# Side-chain swaps in a nanobody against MOK protein kinase

This site on MOK protein kinase posed a problem of mixed chemistry: charged, polar and nonpolar groups lay close together across helix, loop and strand. Covering such a surface displaces water, a cost that a binder must repay with its own interactions. All structures and outcomes described here were computed, and none was measured in an assay.

Target sequence: MKNYKAIGKIGEGTFSEVMKMQSLRDGNYYACKQMKQRFESIEQVNNLREIQALRRLNPHPNILMLHEVVFDRKSGSLALICELMDMNIYELIRGRRYPLSEKKIMHYMYQLCKSLDHIHRNGIFHRDVKPENILIKVVKNGLFNKCHQHN

Starting nanobody (VHH): QVQLQESGGGLVQPGGSLRLSCAASGFTVSDYNMSWVRQAPGEGREWVSSIYTVGNTTYYDDSVKGRFTIARDNVKNTLYLLMDSLKSDDTAVYYCTTVVDGTGGVTLRMVWGQGTQVTVSS

Here is the predicted structure of the unmutated complex.
Amino acid sequence: MKNYKAIGKIGEGTFSEVMKMQSLRDGNYYACKQMKQRFESIEQVNNLREIQALRRLNPHPNILMLHEVVFDRKSGSLALICELMDMNIYELIRGRRYPLSEKKIMHYMYQLCKSLDHIHRNGIFHRDVKPENILIKVVKNGLFNKCHQHN
Amino acid sequence: QVQLQESGGGLVQPGGSLRLSCAASGFTVSDYNMSWVRQAPGEGREWVSSIYTVGNTTYYDDSVKGRFTIARDNVKNTLYLLMDSLKSDDTAVYYCTTVVDGTGGVTLRMVWGQGTQVTVSS
């Protein structure tokens, strides 16, 4: 990947691998979702449901922020470069001795509802709402969650 | 060549008003969802407002709702942020941003302007 230095693997799914990357241009850290499938053309890539969703849904505070989508015509490699999140909601819950407070649960559910509302208003039907797809970022005044379209 | 250029920032007293402009070239502003994002010194970027192509629908962060208005002028190809009742907490560099089709092996990319400084101080 030009302009990026690989730092480490942070996740893997059936169709992709997620790597933590550092941009050589700005020094910032990003999440790189590397697709396992190879693609034959930019036209094929632009017709992918995930690419169309990124175009329609970004930018929005409750949708994972896109940095760029990179397609290498020679190798057929497709990578999605997005903001780096701190954890998913499964990781937040894992290992807790006590459940989240009612106030925190309501806060996260409110944020999730905002993301789903945005997705539905833009004609997209989210098919995979589960803890692994609800990403959390620690910000100045609390936690902020975003929904990521999977698959 | 896609470019965004912000202007209209400055020094203003609390309670004052400013109008930020974002001149776009290389694309038509009415065809793309567009946003304002701000960054205060030593802090991360904070989304402020968006205007979407579907229905010309506008969205605002809770901290600016009722005080800020996002709008666009398709003739001038320019995005605006009208800021009223400014507070010291609104002090930041303000950026406009959008997602555009890329070139040279990049299919989508988020484009940012250089930013314009807004300072609210008594």

Numbering ran sequentially along each chain rather than by an antibody scheme, and residues belong to the binder unless assigned to the target. Each variant was compared with its parent, the best design up to that point.

## The target loop and the CDR3 strand

Asn33Gly/Val99Leu left the nanobody a stronger predicted binder. The starting design could not be placed reliably on the target, whereas this variant could. Leu99 in CDR3 rested against target Asn58 and Leu66, while Gly33 in CDR1 only grazed target Asn58 and Pro59. The longer leucine plausibly supplied useful packing, although the swaps were not separated here. Both were carried forward.

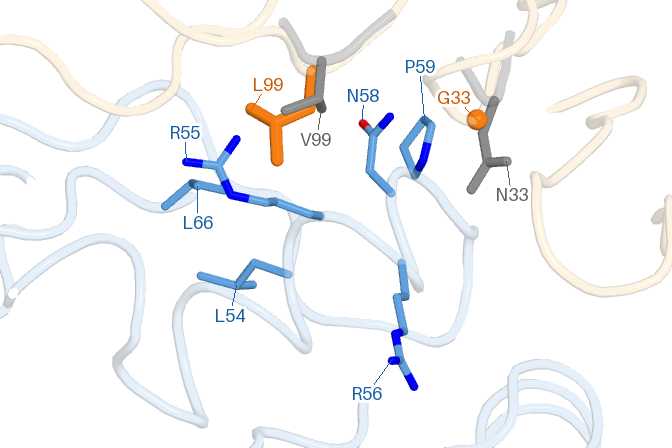
Asn33Gly/Val99Leu near target Asn58, Pro59 and Leu66, with old side chains in gray, new ones in orange and target residues in blue. Only one of the repeated predictions is pictured each time, with dashes for its possible hydrogen bonds; the text counts only contacts that most of the models share.

With Gly33Asn/Thr107Leu in place, the binder outperformed the parent in the predictions. The restored Asn33 hydrogen-bonded to the backbone of target Arg56 and Asn58. Leu107 in CDR3 kept threonine's contact with target Ile42 and its backbone pairing with target Val69, and added packing against that valine. Tyr52 also gained hydrogen bonds to target Leu57 and His118, though Trp47 lost some packing. Either swap could have driven the gain, and the variant became the parent.

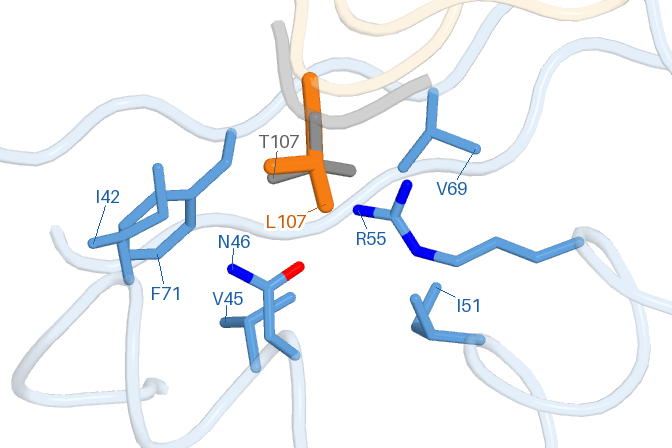
Thr107Leu beside target Ile42, Val45 and Val69.

The Tyr52Met/Leu108Val variant was expected to bind far less avidly than the parent. Tyr52 in CDR2 had hydrogen-bonded to target His118 and the backbone of target Leu57 and Pro59, whereas methionine merely lay against the histidine. In CDR3, Val108 still paired with target Val69 but no longer reached target Arg55 or Leu66. Both losses may have contributed, and neither swap was kept.

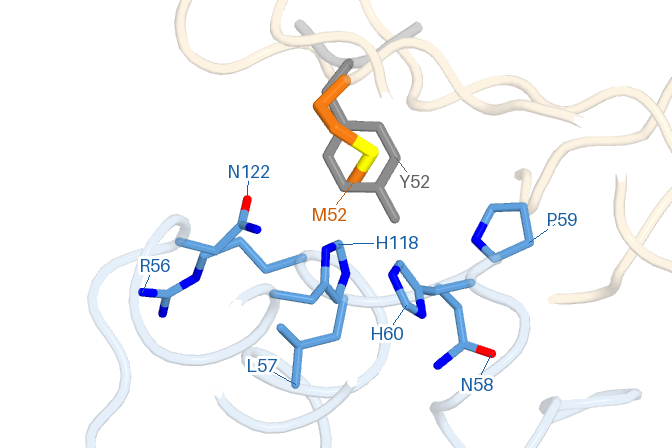
Tyr52Met among target Leu57, Pro59, His118 and Asn122.

For Gly105Glu, predicted binding improved over the parent. This CDR3 position retained its backbone hydrogen bond with target Phe71 and gained contact with target Val70. Elsewhere, Ser35 and Thr97 made new contacts with target Pro59, and Asp61 formed a salt bridge with target Lys114. Replacing a flexible glycine may have steadied the strand pairing. Glu105 was carried forward.

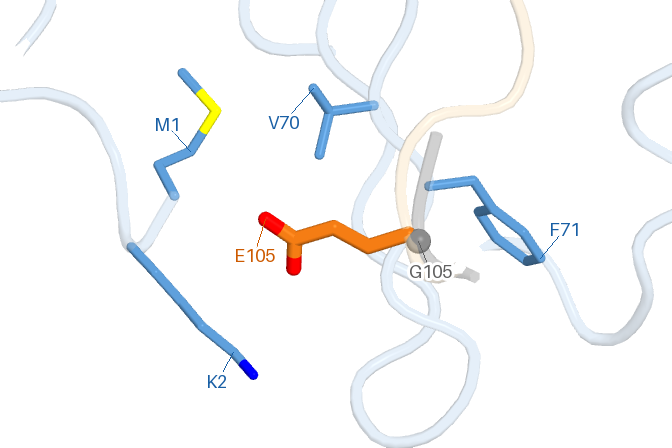
Gly105Glu near target Lys2, Val70 and Phe71.

Under Leu108Met, computed affinity held about steady. Methionine preserved leucine's packing against target Arg55 and Val69, along with the backbone pairing, and also touched target Leu66. A flexible hydrophobic chain of similar volume apparently served equally well. The parent kept Leu108.

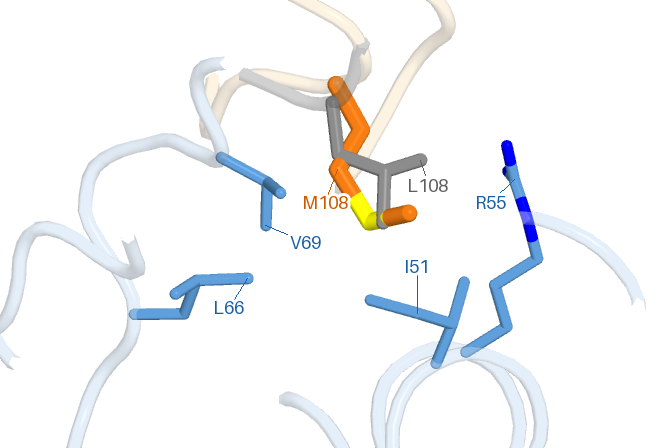
Leu108Met beside target Arg55, Leu66 and Val69.

Val106Leu made the nanobody a weaker predicted binder. Both side chains lay against target Glu68, so the local contacts did not explain the result. Farther away, Ser35 and Thr97 lost interactions with target Pro59 and Asp61 lost its salt bridge, while Glu43 gained one with target Lys140. The larger CDR3 residue may have shifted the binder's seating, and Val106 was retained.

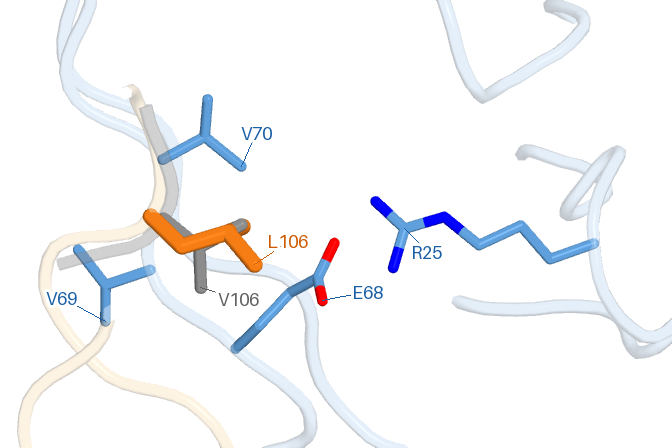
Val106Leu near target Arg25, Glu68 and Val70.

## CDR1, CDR2 and their CDR3 neighbours

With Asn33Trp/Ser50Ile in place, the binder fell far short of the parent in modelled binding. Asn33 and the CDR2 residue Ser50 had hydrogen-bonded to the backbone of target Asn58 and Pro59, respectively, but the variant yielded no reliable complex. Bulky hydrophobic groups probably fitted poorly where small polar ones had met the loop. Both swaps were dropped.

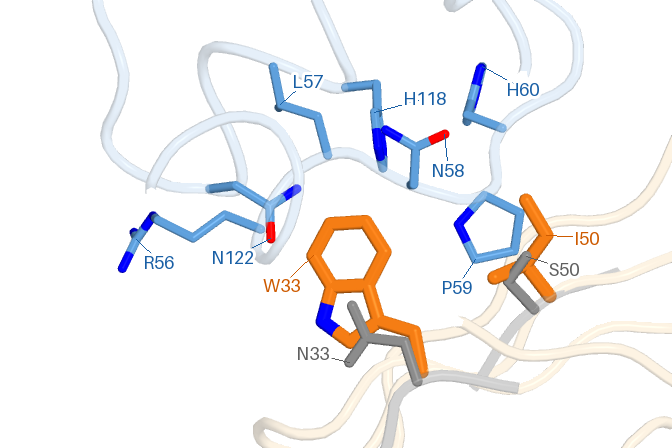
Asn33Trp/Ser50Ile with target Asn58, Pro59 and His60.

The Val100Ile/Gly102Ser variant was predicted to bind less avidly than the parent. Neither CDR3 position touched the target consistently, before or after, which suggested an indirect effect on loop shape. Ser35, Asp61 and Thr97 again lost interactions, and Arg109 approached the similarly charged target Arg25. The parent stood.

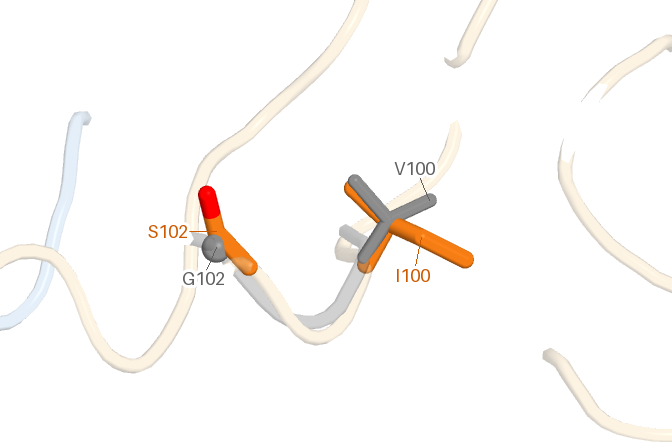
Val100Ile/Gly102Ser, with no target residue near enough to be drawn.

Under Asn33Leu, predicted affinity went down. Leucine rested on target Asn58 but could not reproduce asparagine's hydrogen bond to its backbone. Ser35, Ser50 and Tyr52 also lost their bonds to the target backbone. Because leucine and asparagine are similar in shape, this single swap pointed to the amide as a support for the surrounding polar network. Asn33 was kept.

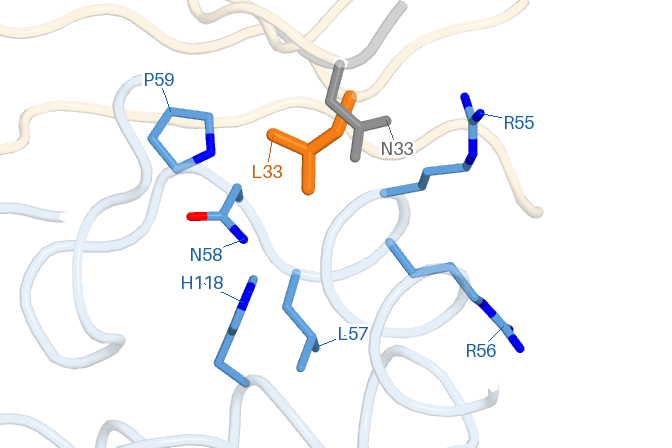
Asn33Leu beside target Arg56, Asn58 and Pro59.

Under Tyr52His/Leu107His, computed affinity fell sharply. His52 exchanged tyrosine's contacts with target Leu57, His118 and Asn122 for contacts with target Pro59 and His60. His107 preserved leucine's interactions and added a hydrogen bond to target Asn46, but Ser35, Ser50 and Asp61 lost polar contacts. The new bonds apparently could not offset these losses, and neither swap was adopted.

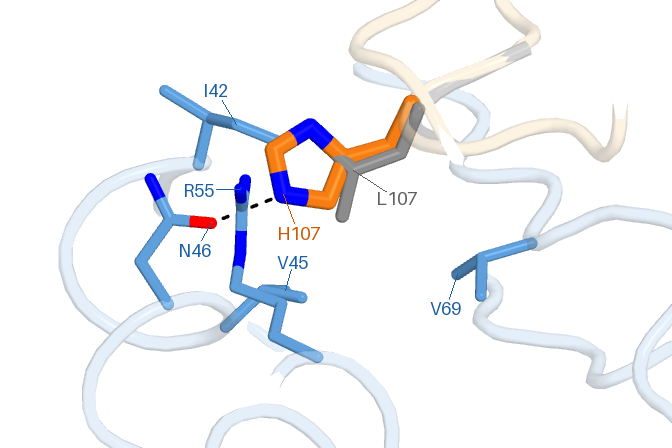
Leu107His among target Ile42, Asn46 and Val69.

Tyr52Leu/Leu107Asp left the nanobody a much weaker predicted binder. No dependable binding geometry emerged. Leucine lacked the ring and hydroxyl with which Tyr52 had engaged the region around target His118, and aspartate would have brought a charge against the nonpolar target Ile42 and Val69. Either could have been responsible, and the parent was unchanged.

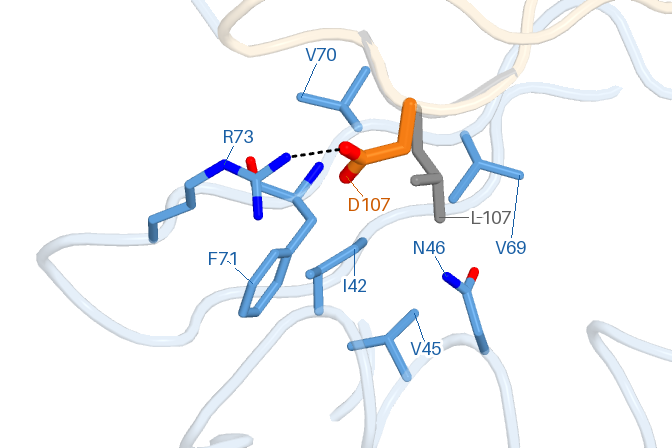
Leu107Asp with target Ile42, Val45 and Val69.

With Ser35Tyr/Tyr52Thr in place, the binder was predicted to underperform the parent by a wide margin. Tyr35 in CDR1 moved serine's hydrogen bond from the backbone of target Pro59 to that of target Asn58, while the short Thr52 made no lasting contact. Asn33 and Ser50 lost their bonds to the loop. A ring at position 35 thus seemed no substitute for one at 52, and the variant was set aside.

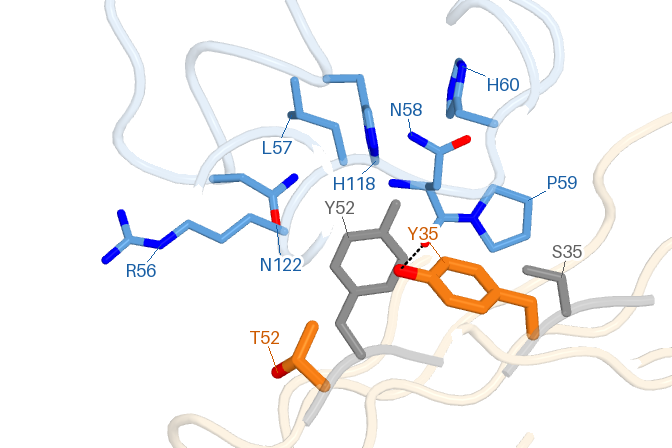
Ser35Tyr/Tyr52Thr near target Asn58, Pro59 and His118.

The Tyr52Trp/Thr97Tyr variant was expected to bind less avidly than the parent. Trp52 lay against target Arg56, Leu57 and His118 without tyrosine's hydrogen bonds. Tyr97 in CDR3 reached target Met65 as well as Pro59, but Ser50 lost its bond to the latter. The added bulk may have disturbed the polar fit, and neither swap was retained.

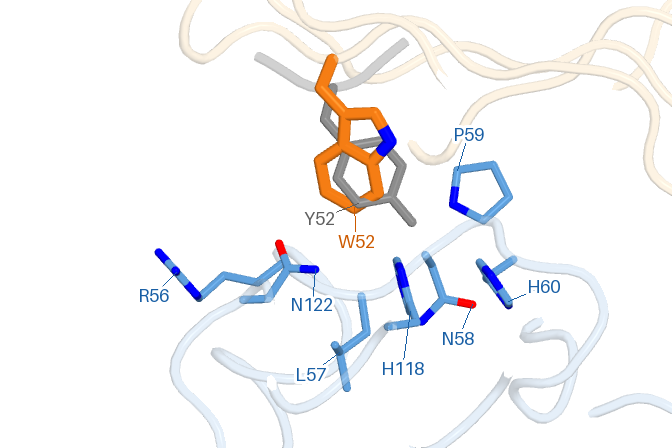
Tyr52Trp beside target Arg56, Leu57 and His118.

For Tyr52Phe/Asp101Asn, modelled binding held roughly steady against the parent. Phe52 contacted only target Leu57 and made no hydrogen bonds. In CDR3, the salt bridge from Asp101 to target Arg55 became a hydrogen bond from Asn101. Unless the swaps offset each other, neither the tyrosine hydroxyl nor the aspartate charge appeared essential. The parent remained in place.

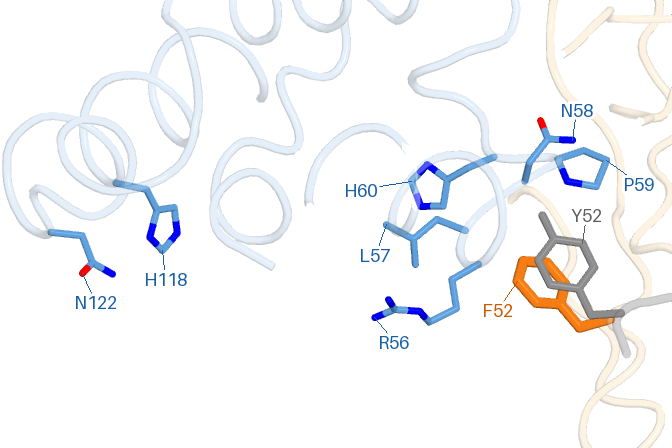
Tyr52Phe near target Leu57, His118 and Asn122.

## The base of CDR3

Under Leu99Val, predicted affinity went down. Valine still touched target Leu66 but fell short of target Asn58, and Asn33, Ser35 and Ser50 lost their hydrogen bonds to the loop. This reversion isolated position 99 and suggested that leucine's reach helped seat the neighbouring polar residues. Leu99 was kept.

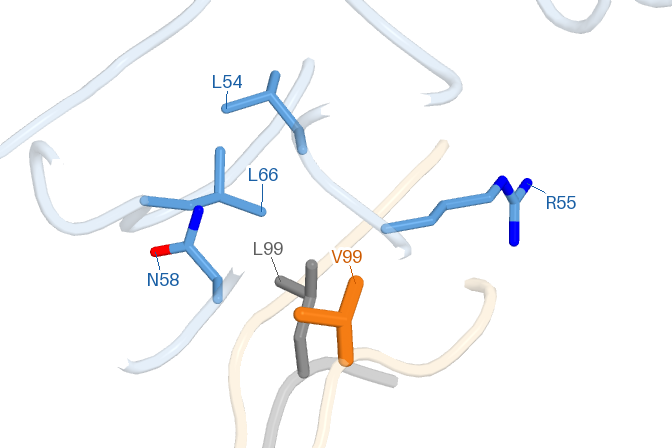
Leu99Val beside target Asn58 and Leu66.

Met110Trp made the nanobody a stronger predicted binder. Like methionine, tryptophan lay against target Asn58, Pro59, Met65 and His67. It gave up backbone pairing with target His67 and packing against target Leu66, but hydrogen-bonded to the latter's backbone. Framework Trp47 shifted onto target Pro59 and Met65, and Tyr52 bonded to that proline as Ser35 let go. The indole probably suited this spot by combining a broad face with a hydrogen-bond donor. The swap was adopted.

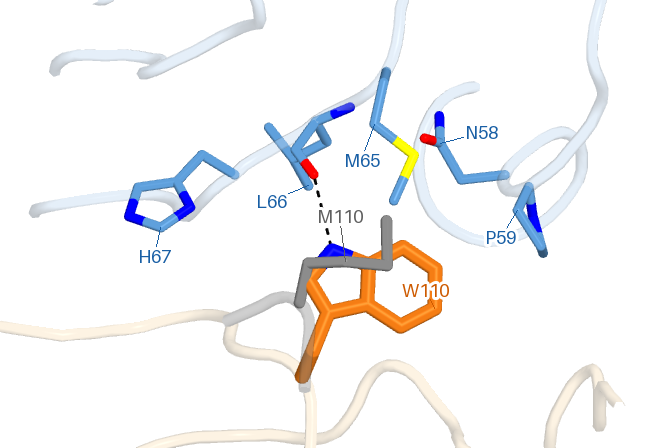
Met110Trp among target Asn58, Pro59, Met65, Leu66 and His67.

## The assembled interface

The best design was Val99Leu/Gly105Glu/Thr107Leu/Met110Trp, which had a confidently modelled interface and was predicted to bind far better than the start.

Final sequence: QVQLQESGGGLVQPGGSLRLSCAASGFTVSDYNMSWVRQAPGEGREWVSSIYTVGNTTYYDDSVKGRFTIARDNVKNTLYLLMDSLKSDDTAVYYCTTLVDGTGEVLLRWVWGQGTQVTVSS

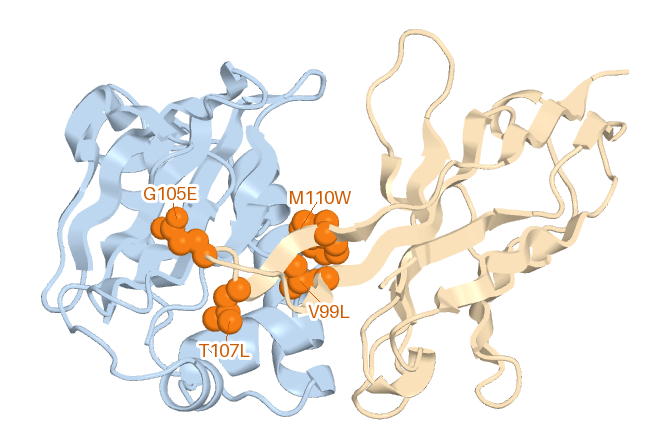
The whole final complex, with the target in pale blue, the binder in pale orange and side chains that differ from the start as orange spheres.

The predictions favored a CDR3 whose backbone paired with target Val69 and Phe71 while hydrophobic side chains covered the adjacent surface. Leu107 lay on target Ile42, Val45 and Val69, although its contribution was never isolated, and leucine or methionine served at 108. Single swaps supported leucine at 99, tryptophan at 110 and glutamate over glycine at 105. That glutamate ended up near target Asp72, so its charge may not have been the benefit.

Along target Arg55 to Pro59, the predictions favored asparagine at 33 to bond with the backbone and, on the evidence of paired swaps, tyrosine or phenylalanine at 52. Aspartate or asparagine at 101 could engage target Arg55. They disfavored leucine at 33 or 106 and valine at 99. With less certainty about individual causes, they also argued against extra bulk at 35, 50, 97, 100 or 102, valine at 108, and histidine or aspartate at 107.